Student: The target is a colicin E3-like ribonuclease domain-containing protein from Clostridia: MRLKIRRNKHLIPYSPPSFLEDCFILSKRIEGKKTWKSRDGKRLYQWDSQHGDVEIYSAKNGVHLGSADKITGRTIKPAVKGRKLSDV

The starting nanobody, numbered sequentially, is: QVKLQESGGGLVQPGESLTLSCAVSVRDFEKGQMGWYRQAPGKQREMVASINSRGRVFYLDSVKGRFTVSRDNTKNTVKLQMNSLKPEDTAIYYCNAVLWDEDDDYFYWGQGTQVTVSS

Folding the sequences together gives this model.
């Protein structure tokens, strides 16, 4: 078996409890990542394992809208200019 | 093995109703996300209605107020009540289940059932 050696940063896996339990898992990964859709369908969410929070994107055009707290879903970080998901 | 079996599709006139049903043969059905996607010719498959394990529901904007998704965790069935059908609702409708094991999500699809709303 070939072993791929990589240098991992400390990563924080997604785990409940989370507001994402009230959201809807998409049938496809976007940019290779599991993606949730909000209850009103207007937002997409992806887990940020580096910071342990949830990235928020517009479901319409993929534009980054900020980061949310895992538990409450409230925005805790602002949008990063130019950050965008493709193929939403 | 997981099997999803859809029923209830057909040809109807505008304004009529149909009920789609999906029998899902799995363990732990109640822990899954269940729903319906549709695909019209030349278009991408889109989520029409979904109901997750916490009982929350999603509806595509164009079907809100006309379609109702429901699940029966004792019979392992998912239903889609489609009222006030329009020609724009013409598509193949697919039952979808998102089921878990310890480490991953698994996506399962039914064979699809044709819904045709005549113009």
């Amino acid at each position: 078996m070939r072993l791929k050696i990589r240098r991992n940063k400390h990563l924080i896996p997604y785990s409940p409890p989370s507001f994402l339990e009230d959201c809807f898992i998409l049938s496809k990964r976007i940019e290779g990542k599991k993606t949730w859709k909000s209850r009103d369908g207007k937002r997409l969410y992806q887990w940020d394992s580096q910071h342990g929070d949830v990235e928020i994107y517009s479901a319409k055009n993929g534009v980054h809208l900020g980061s949310a707290d895992k538990i409450t879903g409230r925005t805790i970080k602002p949008a990063v200019k130019g950050r965008k998901l493709s193929d939403v | 093995q997981v099997k999803l079996q859809e029923s209830g599709g057909g040809l109807v006139q505008p304004g009529e109703s149909l009920t789609l049903s999906c029998a899902v043969s799995v363990r732990d059905f109640e822990k899954g996300q269940m729903g319906w996607y549709r695909q019209a010719p030349g278009k991408q498959r889109e989520m029409v209605a979904s109901i997750n394990s916490r009982g929350r529901v999603f509806y595509l904007d164009s079907v809100k107020g006309r379609f109702t998704v429901s699940r029966d965790n004792t019979k392992n069935t998912v239903k889609l009540q489609m009222n006030s059908l329009k020609p724009e609702d013409t598509a193949i409708y697919y039952c979808n289940a998102v089921l878990w094991d310890e480490d991953d999500d698994y996506f399962y699809w039914g064979q699809g059932t044709q819904v045709t709303v005549s113009s």

Tutor: All structures and binding changes here come from a computational model, not from measurement.

Student: The first design combines F58D, D104Y and F107Y. In the binder, Phe58 rests on target Phe24, Lys37 and Gly41, Asp104 grazes target Arg29, and Phe107 covers target Ile25, Leu26 and Ser27. Is this likely to strengthen binding?

Tutor: No, it probably weakens it greatly, and no reliable complex emerges. Putting a charge against the target's Phe24 ring may be costly, but the three changes can't be separated. The starting design remains the parent.

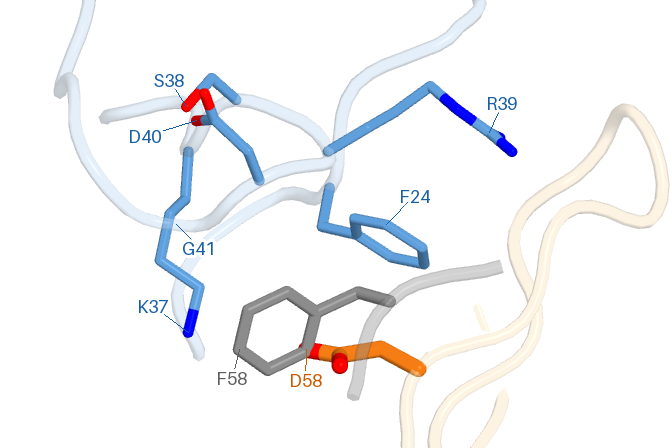
F58D near target Phe24, Lys37 and Gly41, with the old side chain gray, the new one orange and target residues blue. Only one of the repeated predictions is pictured each time, with dashes for its possible hydrogen bonds; the text goes by what most predictions agree on, which may be fewer bonds.

Student: Asn52, in CDR2, hydrogen-bonds to the target backbone at Glu21 and Cys23 and touches Phe24. Is N52L likely to be harmful to binding?

Tutor: Yes, likely very harmful, with no dependable placement of the binder. Leucine is similar in size but cannot hydrogen-bond, so it probably leaves those backbone groups without a partner.

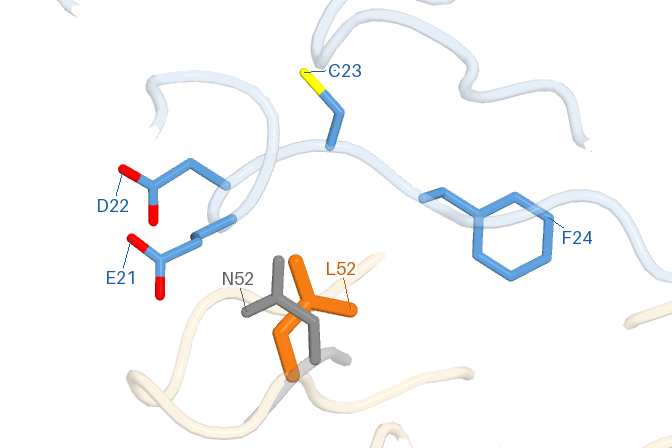
N52L beside target Glu21, Cys23 and Phe24.

Student: Would N52R, replacing that same backbone-binding asparagine, bind better or worse than the parent?

Tutor: Far worse, by prediction, and again the binding mode is unresolved. Arginine can donate hydrogen bonds and the target is acidic here, so the site seems to need asparagine's short reach as well as its polarity.

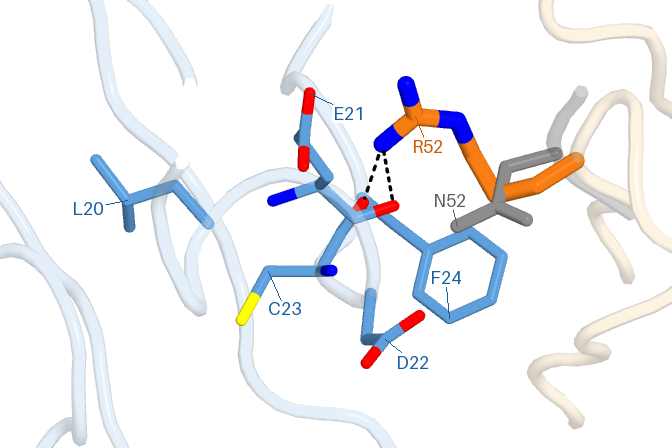
N52R beside target Glu21, Asp22 and Cys23.

Student: What's the verdict on I51V, R54N and V57I? Arg54 forms salt bridges with target Glu21 and Asp22. Ile51 and Val57 only brush target Phe24, with Val57 also near Arg39.

Tutor: Neutral: predicted binding is about the same, so the parent stays. Asn54 hydrogen-bonds to the target's Glu21 backbone, perhaps offsetting the lost salt bridges. Val51 has no consistent contact, and Ile57 remains peripheral.

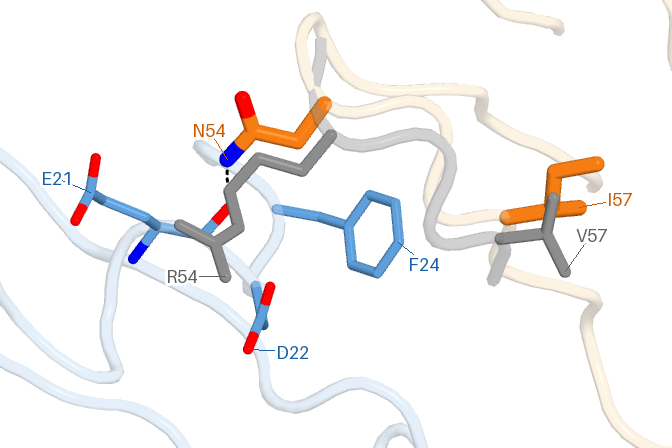
R54N and V57I near target Glu21, Asp22 and Phe24.

Student: Next come S50G, R54E and R56K. Ser50 touches target Phe24, and Arg54 pairs with target Glu21 and Asp22. Arg56 lies on target Phe24 and pairs with Asp22, close to the positive Arg39. Keep or toss?

Tutor: Toss; predicted binding worsens sharply. Glu54 puts a negative charge beside target Asp22, Lys56 loses the salt bridge while staying near Arg39, and Gly50 hardly reaches Phe24. Binder Asn52 also loses its bond to target Cys23. Repulsion and poorer packing plausibly both contribute.

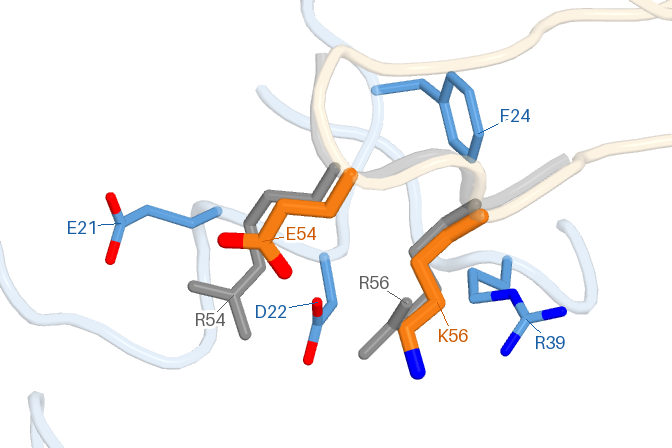
R56K and R54E near target Glu21, Asp22, Phe24 and Arg39.

Student: Take those same arginines, which pair with the target's acids, and Phe58, which sits on target Phe24. True or false: R54M, R56M and F58M together would outperform the parent.

Tutor: False, the design is expected to underperform. The methionines still pack, 54 on target Asp22, 56 on Phe24 and Arg39, and 58 on Phe24 and Lys37. But the arginines' salt bridges vanish, as does the one from binder Asp105 to target Lys34. Packing alone may not repay those losses.

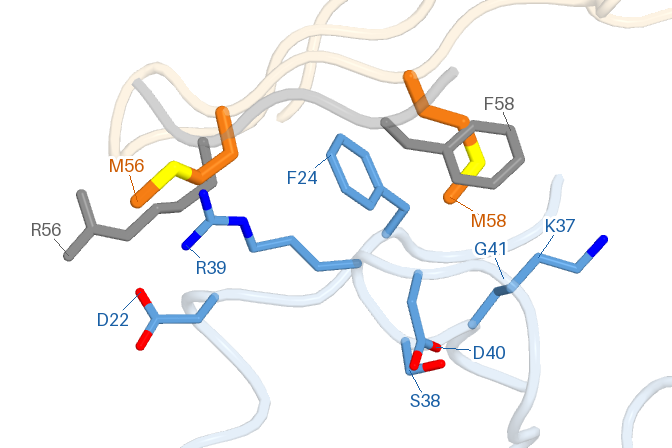
F58M and R56M near target Asp22, Phe24, Lys37 and Arg39.

Student: Ser50 sits against target Phe24. Is S50A alone likely to strengthen binding?

Tutor: Yes, likely, and this becomes the parent. Ala50 touches the same ring, so the contacts show no clear cause. A small nonpolar group may simply suit an aromatic neighbour better than a hydroxyl does.

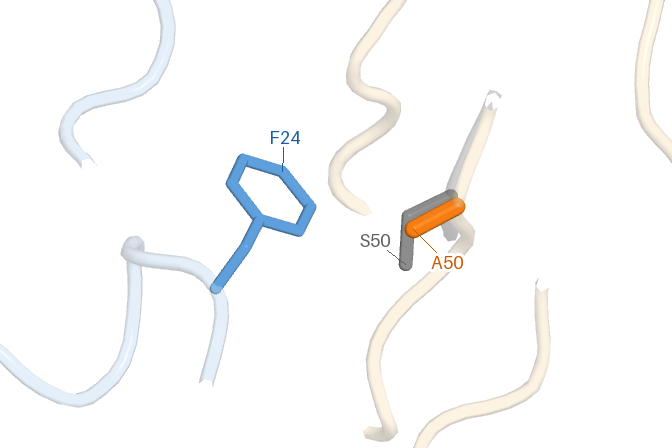
S50A against target Phe24.

Student: Now A50S restores the serine beside target Phe24, together with F58M and F107W. In the parent, Phe58 touches target Phe24 and Lys37, and Phe107, in CDR3, touches target Ile25 and Ser27. Is this likely to be harmful?

Tutor: No, likely beneficial, and all three changes enter the new parent. Trp107 spans target Ile25, Leu26 and Ser27, while Met58 adds contact with Arg39. The binder shifts: its Trp100 reaches target Tyr14 and Glu21, and its Tyr37 gives up hydrogen bonding to Ser27. Broader packing could explain the gain, though no single change can take the credit.

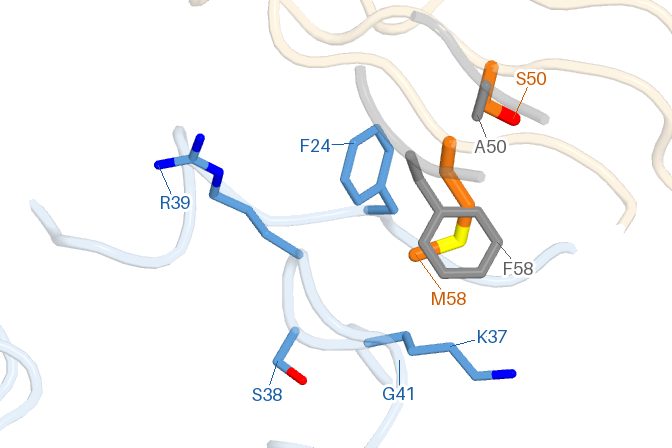
F58M and A50S near target Phe24, Lys37 and Arg39.

Student: Val98, in CDR3, rests on target Ile25. Would V98W bind better or worse than the parent?

Tutor: Much worse, the model suggests, and it finds no convincing complex. The rigid indole may be hard to accommodate among the neighbouring side chains, but that is only an inference.

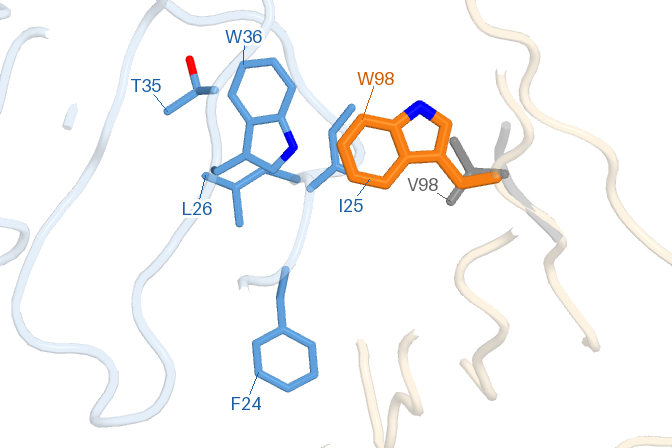
V98W laid onto the parent's pose, near target Phe24, Ile25 and Trp36.

Student: What's the verdict on R56Y, D103G and D105E? Arg56 pairs with target Asp22 and touches Phe24 and Arg39. Asp103 bonds to target Lys34 through its backbone, while Asp105 pairs with target Arg29 and touches Lys34.

Tutor: Favourable: predicted binding improves, making this the parent. In a shifted pose, Tyr56 packs on target Asp22 and Arg39 and hydrogen-bonds to the latter, removing a like-charge pairing. Gly103 keeps the backbone bond. The longer Glu105 forms salt bridges with target Arg29 and Lys34 and touches Ile25. Better charge matching probably helps, though each change's share is unknown.

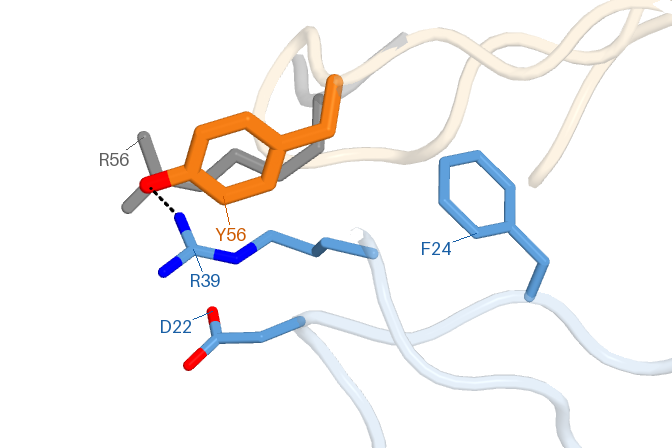
R56Y near target Asp22, Phe24 and Arg39.

Student: Tyr56 now lies against target Asp22 and hydrogen-bonds to Arg39. Y56K: keep or toss?

Tutor: Toss; binding is predicted to fall steeply. Lys56 brings positive charge back beside target Arg39, without the hydrogen bond or the Asp22 contact. Binder Trp100 also loses target Tyr14 and Trp36. This lone change suggests that a neutral, hydrogen-bonding ring suits the spot much better than lysine.

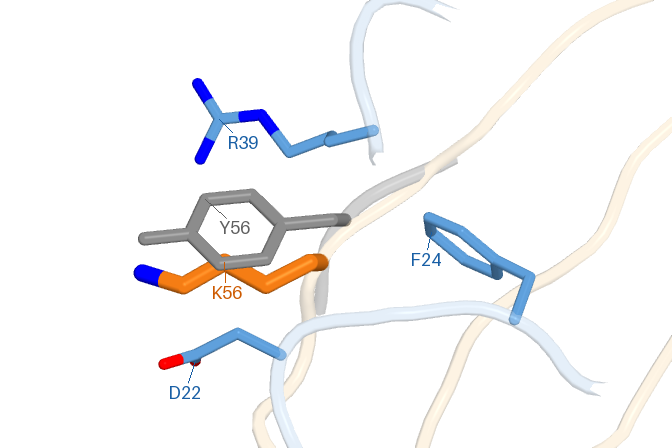
Y56K near target Asp22, Phe24 and Arg39.

Student: Gln33, in CDR1, touches target Phe24 and hydrogen-bonds to the Ile25 backbone. Met58 contacts target Phe24 and Lys37, and Trp107 covers target Ile25 to Ser27. True or false: Q33L, M58I and W107Q would outperform the parent.

Tutor: False, the design should underperform badly, with no trustworthy pose predicted. Leucine cannot make Gln33's backbone bond, glutamine offers less nonpolar surface than tryptophan, and isoleucine branches near the backbone. Any of these could be responsible.

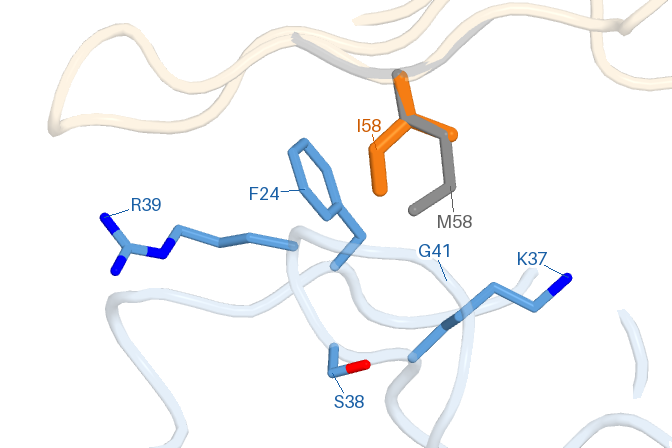
M58I laid onto the parent's pose, near target Phe24 and Lys37.

Student: Ser50 touches target Phe24, Val57 skims it, and Gly103's backbone bonds to target Lys34. Are S50N, V57P and G103L likely to strengthen binding?

Tutor: No, they probably weaken it. Asn50 and Pro57 keep similar contacts, but Leu103's backbone bonds to target Arg29 instead. Binder Asp101 and Glu102 pick up backbone bonds to target Lys34, while Glu105 loses its salt bridge there. CDR3 seems to rearrange unprofitably, although proline could also strain CDR2.

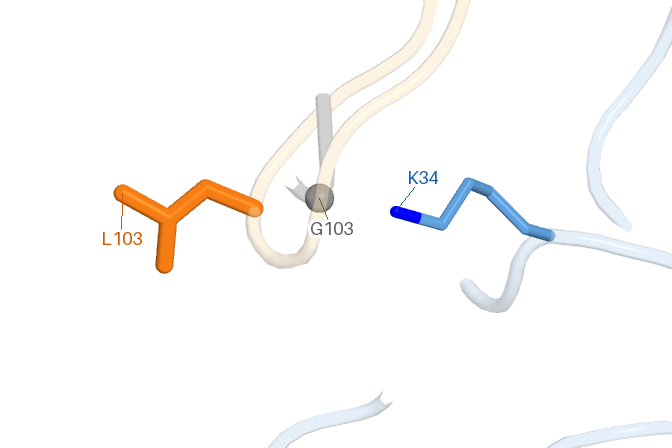
G103L near target Lys34, with the parent laid onto the new pose.

Student: Met58 lies on target Phe24 and Lys37. Is M58W likely to be harmful?

Tutor: Yes, likely harmful. Trp58 touches the same residues, and binder Trp109 even gains contact with target Ser27, so the contacts don't explain the decline. The larger ring may fit less comfortably than flexible methionine.

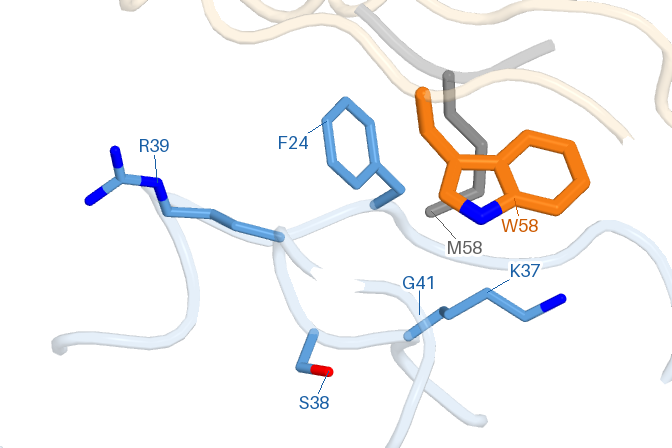
M58W near target Phe24 and Lys37.

Student: Back to Val98, on target Ile25. Would V98I bind better or worse than the parent?

Tutor: Far worse in the prediction, despite adding just one carbon. Ile98 still touches target Ile25, and no contact change accounts for the drop. The position may be sensitive to exact shape.

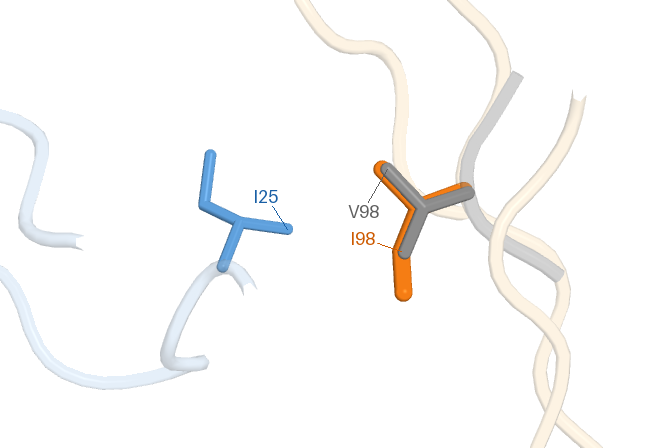
V98I against target Ile25.

Student: What's the verdict on M58L, V98Y and W100D? Met58 touches target Phe24 and Lys37, Val98 touches Ile25, and Trp100 lies against target Tyr14, Ile25 and Trp36.

Tutor: Neutral: modelled binding hardly changes, and the parent stays. Leu58 keeps methionine's contacts. Tyr98 touches target Ile25 and hydrogen-bonds to Lys34, which also forms a salt bridge with binder Asp100. These gains may balance the lost tryptophan packing and Tyr56's lost bond to target Arg39. So position 98 can hold a large residue, perhaps because position 100 shrinks alongside it.

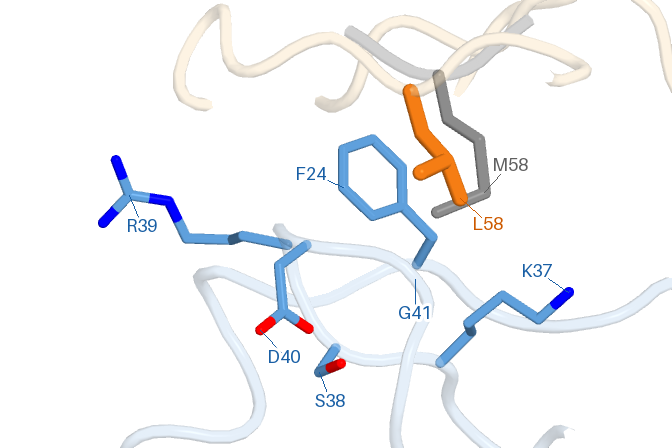
M58L near target Phe24 and Lys37.

Student: Trp100 contacts target Tyr14, Ile25 and Trp36, Glu105 pairs with target Arg29 and Lys34, and Trp107 covers target Ile25 to Ser27. W100F, E105D and W107D: keep or toss?

Tutor: Toss; predicted binding worsens. Phe100 makes no lasting contact, Asp105 holds only target Lys34, and Asp107 just grazes Ser27. Uncovering the nonpolar surface around target Ile25 and losing the Arg29 salt bridge probably both matter.

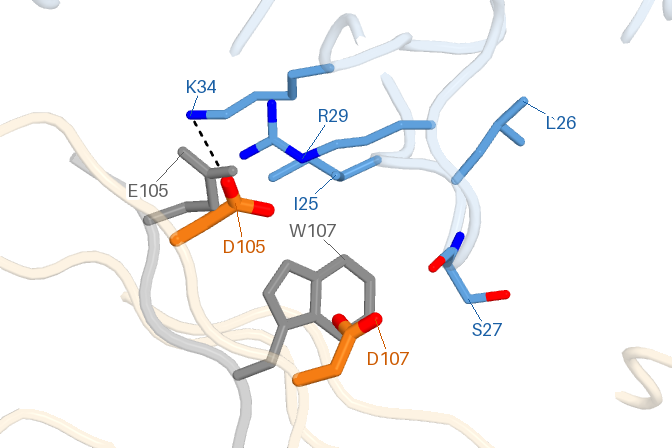
E105D and W107D near target Ile25, Leu26, Ser27, Arg29 and Lys34.

Student: Which design comes out best overall?

Tutor: The one carrying R56Y, F58M, D103G, D105E and F107W. It is predicted to bind far better than the start, with a confidently modelled interface.

Its sequence is: QVKLQESGGGLVQPGESLTLSCAVSVRDFEKGQMGWYRQAPGKQREMVASINSRGYVMYLDSVKGRFTVSRDNTKNTVKLQMNSLKPEDTAIYYCNAVLWDEGDEYWYWGQGTQVTVSS

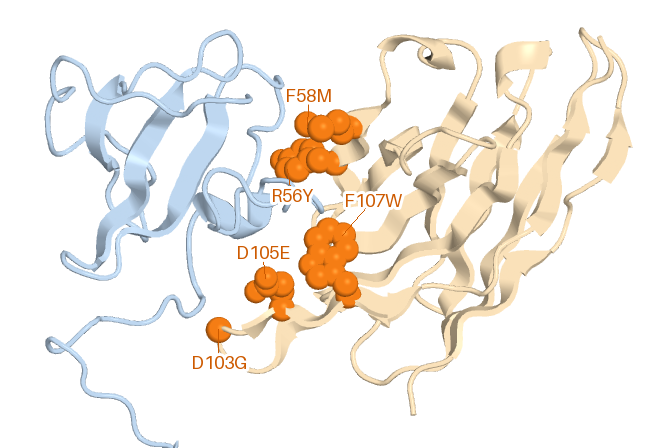
The final complex, with the target pale blue, the binder pale orange and side chains that differ from the start as orange spheres.

Student: What does this target want from a binder?

Tutor: The predictions favor covering the target's Phe24 to Ser27 stretch while hydrogen-bonding to its backbone. On the binder, that means Asn52 for the backbone around target Cys23, with Gln33 bonding at Ile25, though Gln33 is never changed alone. Around target Phe24, they favor a small Ser or Ala at 50 and Met, or possibly Leu, at 58. Over target Ile25, they favor Val98 with Trp100 and Trp107, although Tyr98 with Asp100 does about as well in one combination.

At the edges, the favored side chains complement the target's charges: Arg54, or possibly Asn, by Glu21 and Asp22, neutral Tyr56 by Arg39, and Glu105, near Gly103, reaching Arg29 and Lys34.

The predictions argue against Leu or Arg at 52, Lys at 56, Trp at 58, and Ile or Trp alone at 98. Acids at 54, 58 and 107 also look unfavourable, though that evidence comes only from combined changes.